Our target is the head decoration protein: MGMYGIETRTYEAKNFFAGDFQTLTETGTAGGELVEHTPVTENSEGKIVAVTAETVANVVGITAAAAAADEPVVYYMTGEFFQEALNMPDGVTAEDIKGPLRKMSIFLRTLN

Our starting minibinder is: GPPLSRRERRVIKLRELARSMGVPVTDDMSLEEISDRLYKAHEEYIEKNGEILMTKNGDRYQLLPGEEPSKDMSNYIKVN

Every structure and every effect on binding here is a computer prediction, not a measurement.

We begin with two binder swaps, Y39T and K71S. Tyr39, in helix 2, rests against the target's Arg102 and Phe107, while Lys71, in a loop, pairs its backbone with target Tyr11. Introduced into the binder, these swaps give a predicted affinity that is conserved. Ser71 hardly reaches the target, but Thr39 keeps the tyrosine's neighbours and adds hydrogen bonds to target Ser105 and the Arg102 backbone, which may compensate. The start remains the parent sequence, the best so far and the one we build on.

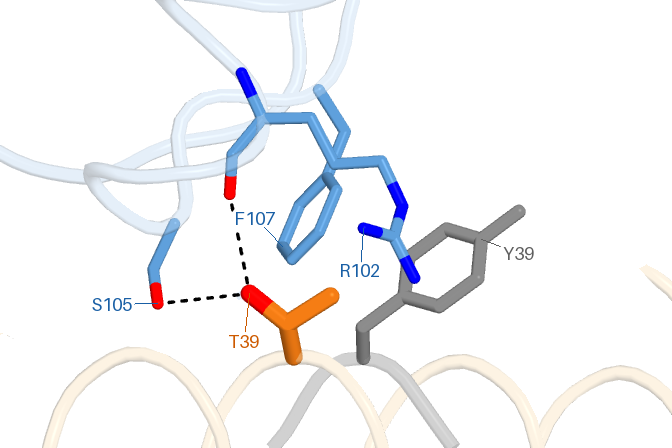
Y39T beside target Arg102, Ser105 and Phe107, with the old side chain gray, the new one orange and target residues blue. Only one of the repeated predictions is pictured each time, with dashes for its possible hydrogen bonds; the discussion ignores those that don't recur across predictions.

Next come I46E, in helix 2, and E51R and L53F, in strand 1. Ile46 only grazes the target, Glu51 forms a salt bridge with target Arg109, and Leu53 lies against target Tyr11, Phe16, Ala18 and Phe82. This design's modelled affinity probably rises above that of the parent sequence, so all three swaps carry forward. Glu46 takes over the salt bridge, Arg51 hydrogen-bonds to the target's Ala18 backbone, and Phe53 touches Ala18 and Phe82. The rearranged polar contacts may outweigh the like charges now near Glu46 and Arg51, though no swap can be credited alone.

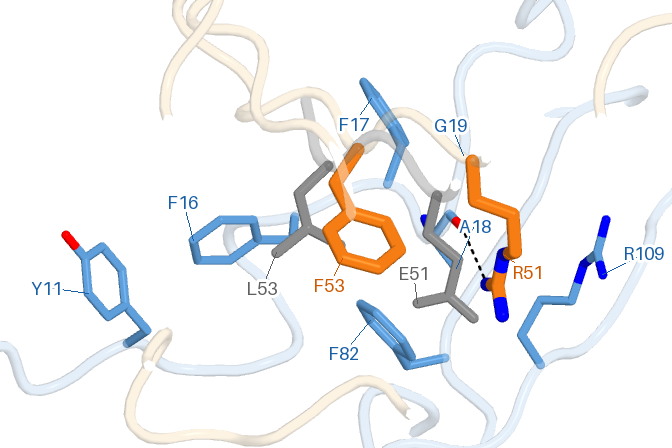
L53F and E51R, with target Tyr11, Phe16, Ala18, Phe82 and Arg109.

The binder's loop residue Lys56 bridges to target Glu36, leans on Phe17 and hydrogen-bonds with Lys14, Asn15 and His37. Now, when it comes to K56P, predicted binding stays about where it was, and we keep the parent sequence. Pro56 merely brushes target Ala13, so the lysine's contacts may be worth less than they appear.

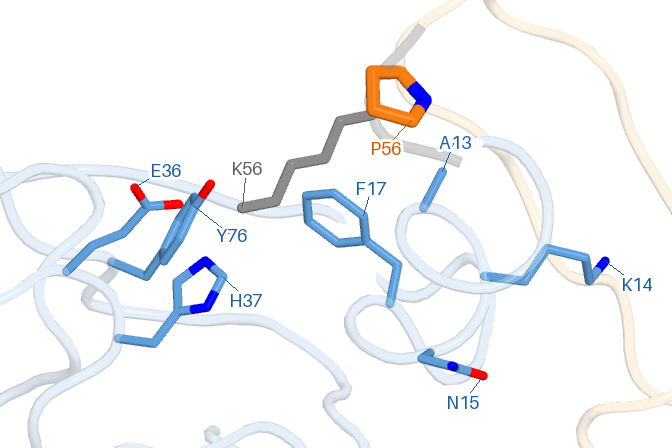
K56P, with target Ala13, Lys14, Asn15, Phe17, Glu36 and His37.

Consider L38Y, R51E and M54W together. Leu38, in helix 2, touches target Phe21. In strand 1, Arg51 meets target Ala18 and Arg109, and Met54 pairs with the target's Phe17 backbone and rests on Asp20. The computed effect on binding, judged against the parent sequence, is a large reduction. This design cannot be placed reliably on the target, so contacts offer no explanation. Crowding by larger rings is one possibility, and added negative charge near an acidic patch is another.

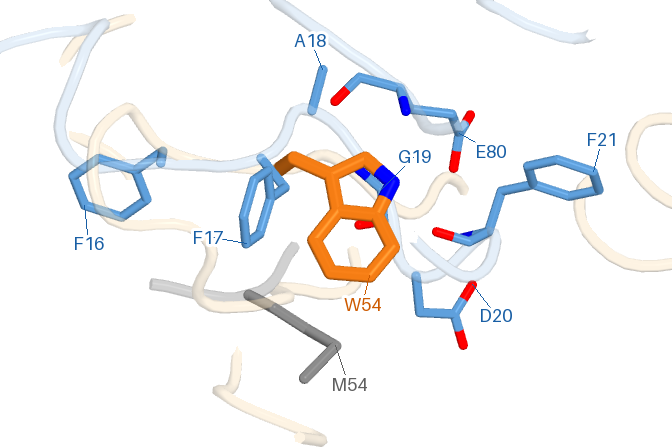
M54W laid onto the earlier design's pose, with target Phe17, Asp20 and Phe21.

Another design pairs L14F, in helix 1, with Y61R, in strand 2. Leu14 touches target Ser105, and Tyr61 lies against target Phe16. For this pair, expected binding is lower. Phe14 spreads across target Met77, Thr78, Met104 and Ser105, while Arg61 finds no lasting partner. The larger ring may disturb nearby packing, since binder Glu32 and Ser35 no longer nestle against target Lys103, but losing the tyrosine could matter too.

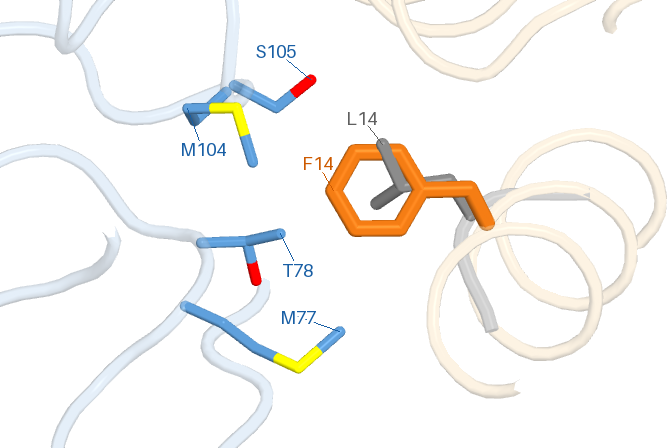
L14F, with target Met77, Thr78, Met104 and Ser105.

Pro69, in a binder loop, sits on target Phe82 and shares a backbone hydrogen bond with Asn112. So here's the deal with P69N: it is predicted to bind about the same, and the parent sequence stands. Asn69 bonds to the backbone of target Thr110 and touches Leu111, apparently an even trade along the target's tail.

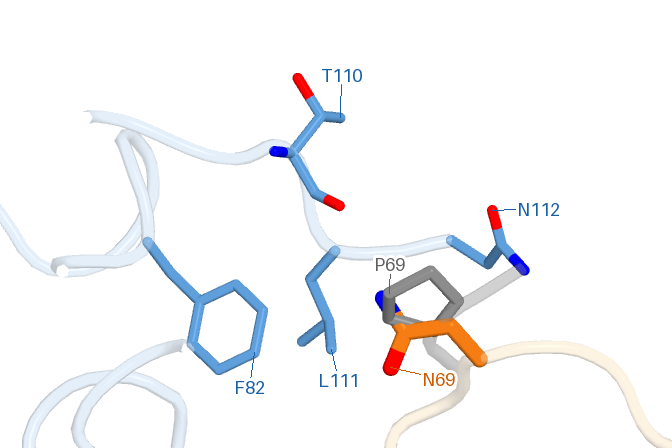
P69N, with target Phe82, Thr110, Leu111 and Asn112.

K56E reverses the charge of the loop lysine that bridges to target Glu36. Introduced into the binder, it leaves computed affinity essentially conserved, and is not adopted. Glu56 touches only target Ala13. With proline and glutamate both tolerated, that salt bridge probably contributes little, as often happens when water competes for charged groups.

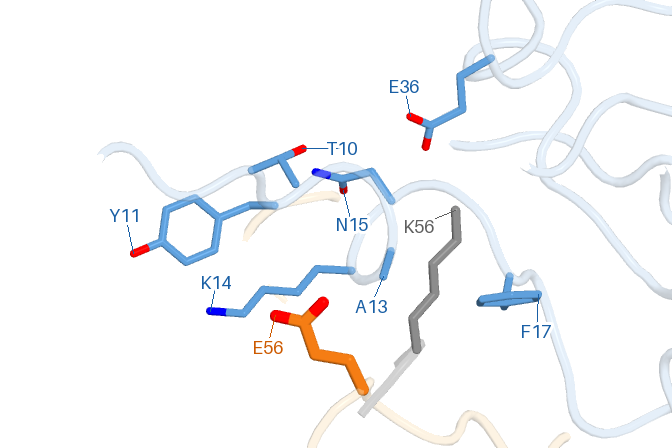
K56E, with target Ala13, Lys14, Asn15, Phe17 and Glu36.

Now take I52Y, Q62N and M73A. Ile52, in strand 1, touches target Asp20 and pairs with its backbone. Gln62, in strand 2, has no regular partner, and the loop's Met73 contacts target Tyr11 and Phe16. This design's predicted affinity probably stays level with the parent sequence, which we retain. Tyr52 preserves the Asp20 contacts, plausibly because backbone pairing accepts various side chains. Asn62 remains unengaged and Ala73 only skims the target, suggesting the methionine is dispensable.

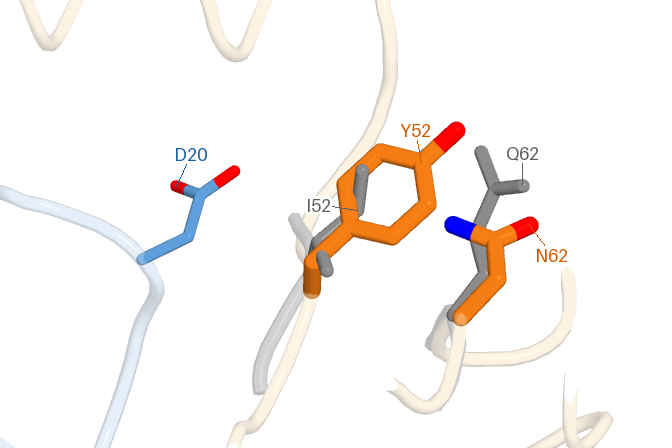
I52Y and Q62N, with target Asp20.

In helix 1, Arg10 bridges to target Glu26, bonds to the Val60 and Met77 backbones, and lies against Met77 and Met104. When it comes to R10H, modelled binding gets better, and this becomes the parent sequence. His10 still touches both target methionines and now hydrogen-bonds to the backbone of each, while binder Arg9 picks up target Glu26. A compact ring with polar nitrogens seems well suited to a site that mixes greasy side chains with available backbone.

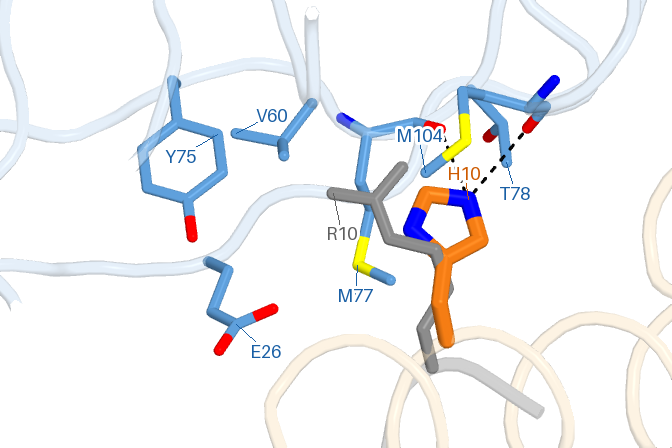
R10H, with target Glu26, Val60, Met77 and Met104.

We turn to H10R with P69R, replacing the histidine at those methionines and the proline that meets target Phe82 and Asn112. The predicted effect on binding, judged against the parent sequence, is a reduction. Arg10 reclaims target Glu26 from binder Arg9 but lacks the bonds to the methionine backbones, and Arg69 shifts to the backbone of target Thr110 and Leu111. Given the previous design, losing histidine is the likelier cause.

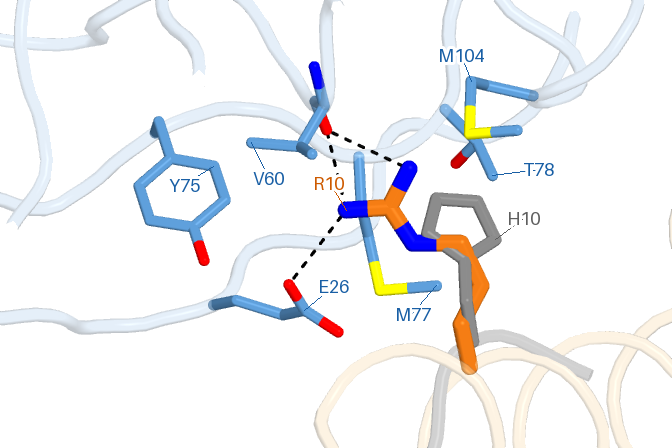
H10R, with target Glu26, Val60, Met77 and Met104.

L17P and L31A replace a leucine in each helix. Leu17 touches target Phe21 and Gln22, and Leu31 touches target Met104. For these swaps, computed binding is roughly steady, and neither is kept. Pro17 settles against target Leu24, while Ala31 makes scarcely any contact. Proline usually strains a helix, and the contacts don't fully explain this tolerance, though a new hydrogen bond from binder Glu16 to target Gln22 may help.

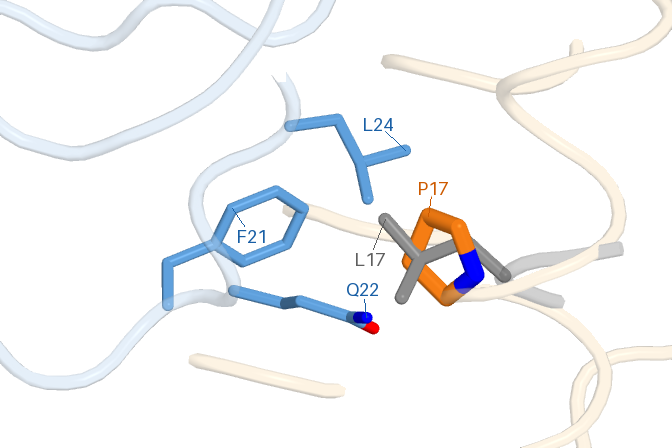
L17P, with target Phe21, Gln22 and Leu24.

The next design combines L14F, M21L and R60K. In helix 1, Leu14 meets target Ser105 and Met21 meets target Phe21, while Arg60, in strand 2, grazes target Asp20. Here's the deal with this one: it is expected to bind worse. Leu21 and Lys60 hold no stable contact. Phe14 again presses against target Met77 and Met104, and binder His10 loses its hydrogen bonds to them. Both designs containing Phe14 thus point to crowding, although neither isolates it.

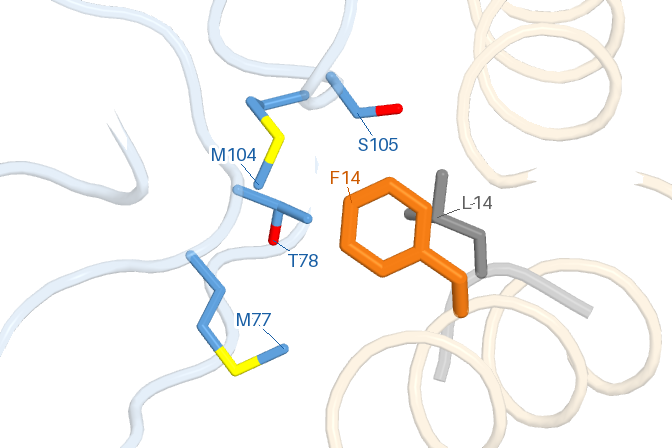
L14F, with target Met77, Thr78, Met104 and Ser105.

K56P now returns alongside D59T. Lys56 still reaches target Glu36 and its neighbours, and Asp59, in strand 2, has no consistent contact. Introduced together, the swaps give a modelled affinity that is about conserved, so the parent sequence stays. Pro56 rests on target Phe17 and Thr59 stays free, further evidence that the lysine is optional.

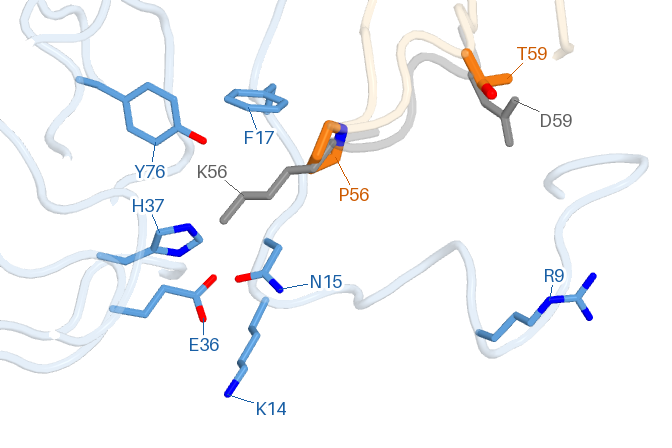
K56P and D59T, with target Lys14, Asn15, Phe17, Glu36 and His37.

E32Q removes the charge from a helix 2 residue lying against target Lys103. Its predicted affinity probably stays level with the parent sequence, and we keep the glutamate. Gln32 touches the same lysine, so this contact likely depends more on shape than on charge.

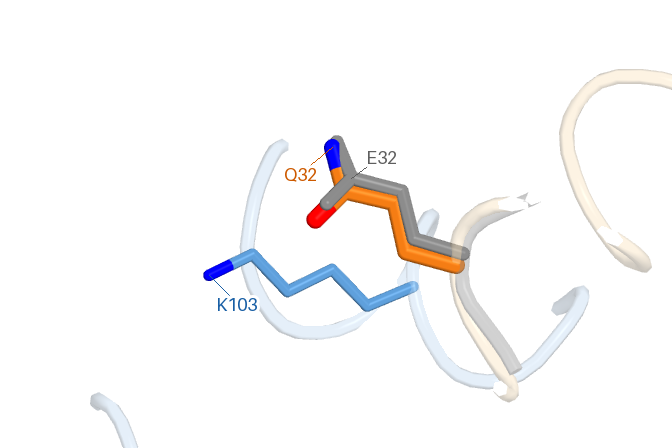
E32Q, with target Lys103.

Next are L17K and T55Y. Leu17 lies against target Phe21 and Gln22, and Thr55, in strand 1, against target Phe16. When it comes to this pair, computed binding gets worse. Tyr55 keeps its partner and Lys17 hydrogen-bonds to Gln22, but binder positions 17 and 21 both lose touch with target Phe21. Since proline was tolerated at 17, losing leucine alone seems an insufficient reason. A charge beside that aromatic ring, or extra bulk at 55, may be responsible.

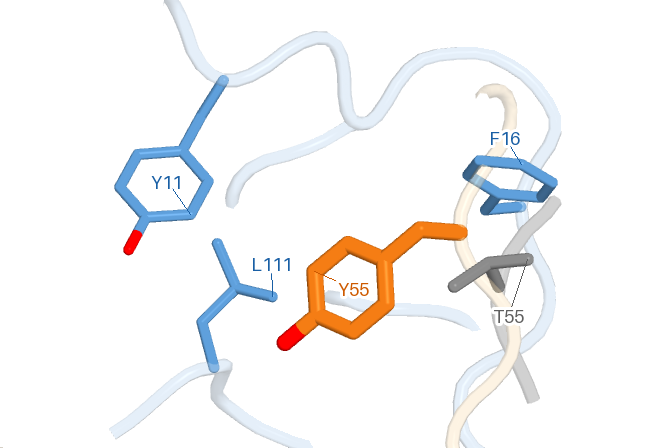
T55Y, with the old binder laid onto the new pose, beside target Tyr11, Phe16 and Leu111.

Now consider H10Y, Y39A and Y61E. His10 bonds to the backbones of target Met77 and Met104, Tyr39 contacts target Arg102, Phe107 and Arg109, and Tyr61 contacts target Tyr11 and Phe16. Their expected effect on binding, against the parent sequence, is a large reduction. Tyr10 touches the methionines without hydrogen-bonding, Ala39 retains only Phe107, and Glu61 disengages. Losses at separate parts of the interface probably add up, though we can't apportion them.

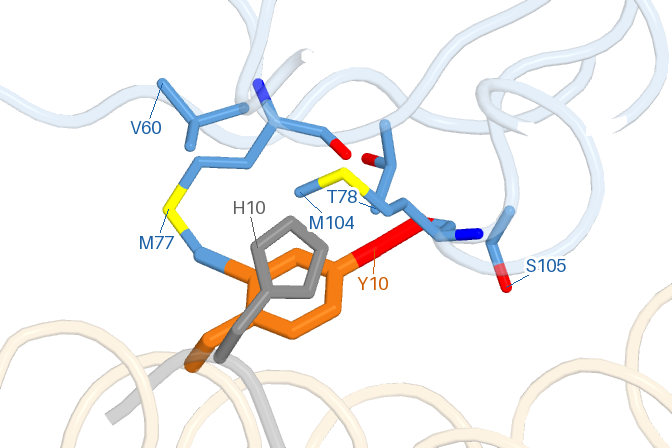
H10Y, with target Val60, Met77, Thr78, Met104 and Ser105.

Take R6V with F53L. Arg6, in helix 1, hydrogen-bonds to target Tyr75 and the Val60 backbone, and Phe53 sits on target Ala18 and Phe82. For this design, predicted binding is higher, and both swaps are kept. Val6 tucks against target Glu42, Val60 and Tyr75, with its backbone bonding to Glu42, while Leu53 keeps the phenylalanine's partners. A small hydrophobic side chain may fit position 6 better than a long charged one, although valine was never tried alone.

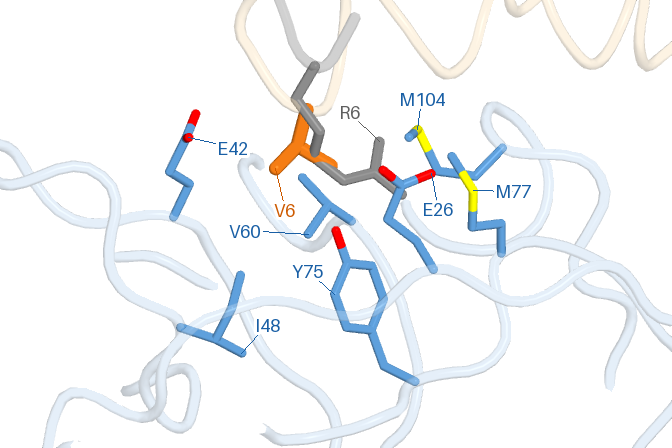
R6V, with target Glu42, Ile48, Val60 and Tyr75.

That design is the best of the series and is predicted to bind far better than the start. It carries R6V, R10H, I46E and E51R, with position 53 back at leucine.

Here is its sequence: GPPLSVRERHVIKLRELARSMGVPVTDDMSLEEISDRLYKAHEEYEEKNGRILMTKNGDRYQLLPGEEPSKDMSNYIKVN

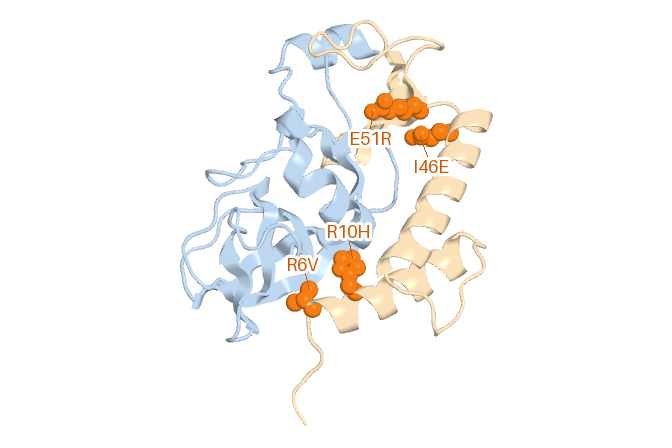
The whole final complex, with the target pale blue, the binder pale orange and side chains that differ from the start as orange spheres.

So what does this target want? In helix 1, the predictions most clearly favor histidine at binder position 10, touching target Met77 and Met104 and bonding to their backbones. They also lean toward valine at 6, with binder Arg9 serving target Glu26. In helix 2, the favored design has a small hydrogen-bonding Ser35 at target Ser105, hydrophobic Leu38 on target Phe21, and Tyr39 on target Phe107, where threonine also appears acceptable. Glu46, bridging to target Arg109, and Arg51 are favored as a set. The binder's strands supply backbone pairing at 52 and 54, leucine or phenylalanine at 53, and an aromatic Tyr61 against target Phe16.

Binder positions 32 and 56 look forgiving. Judging from combined swaps, the predictions disfavor larger rings at 10, 14, 38, 54 and 55, and charges at 17 and 61. Overall, they favor side chains that fit closely and leave room for hydrogen bonds to the target's backbone.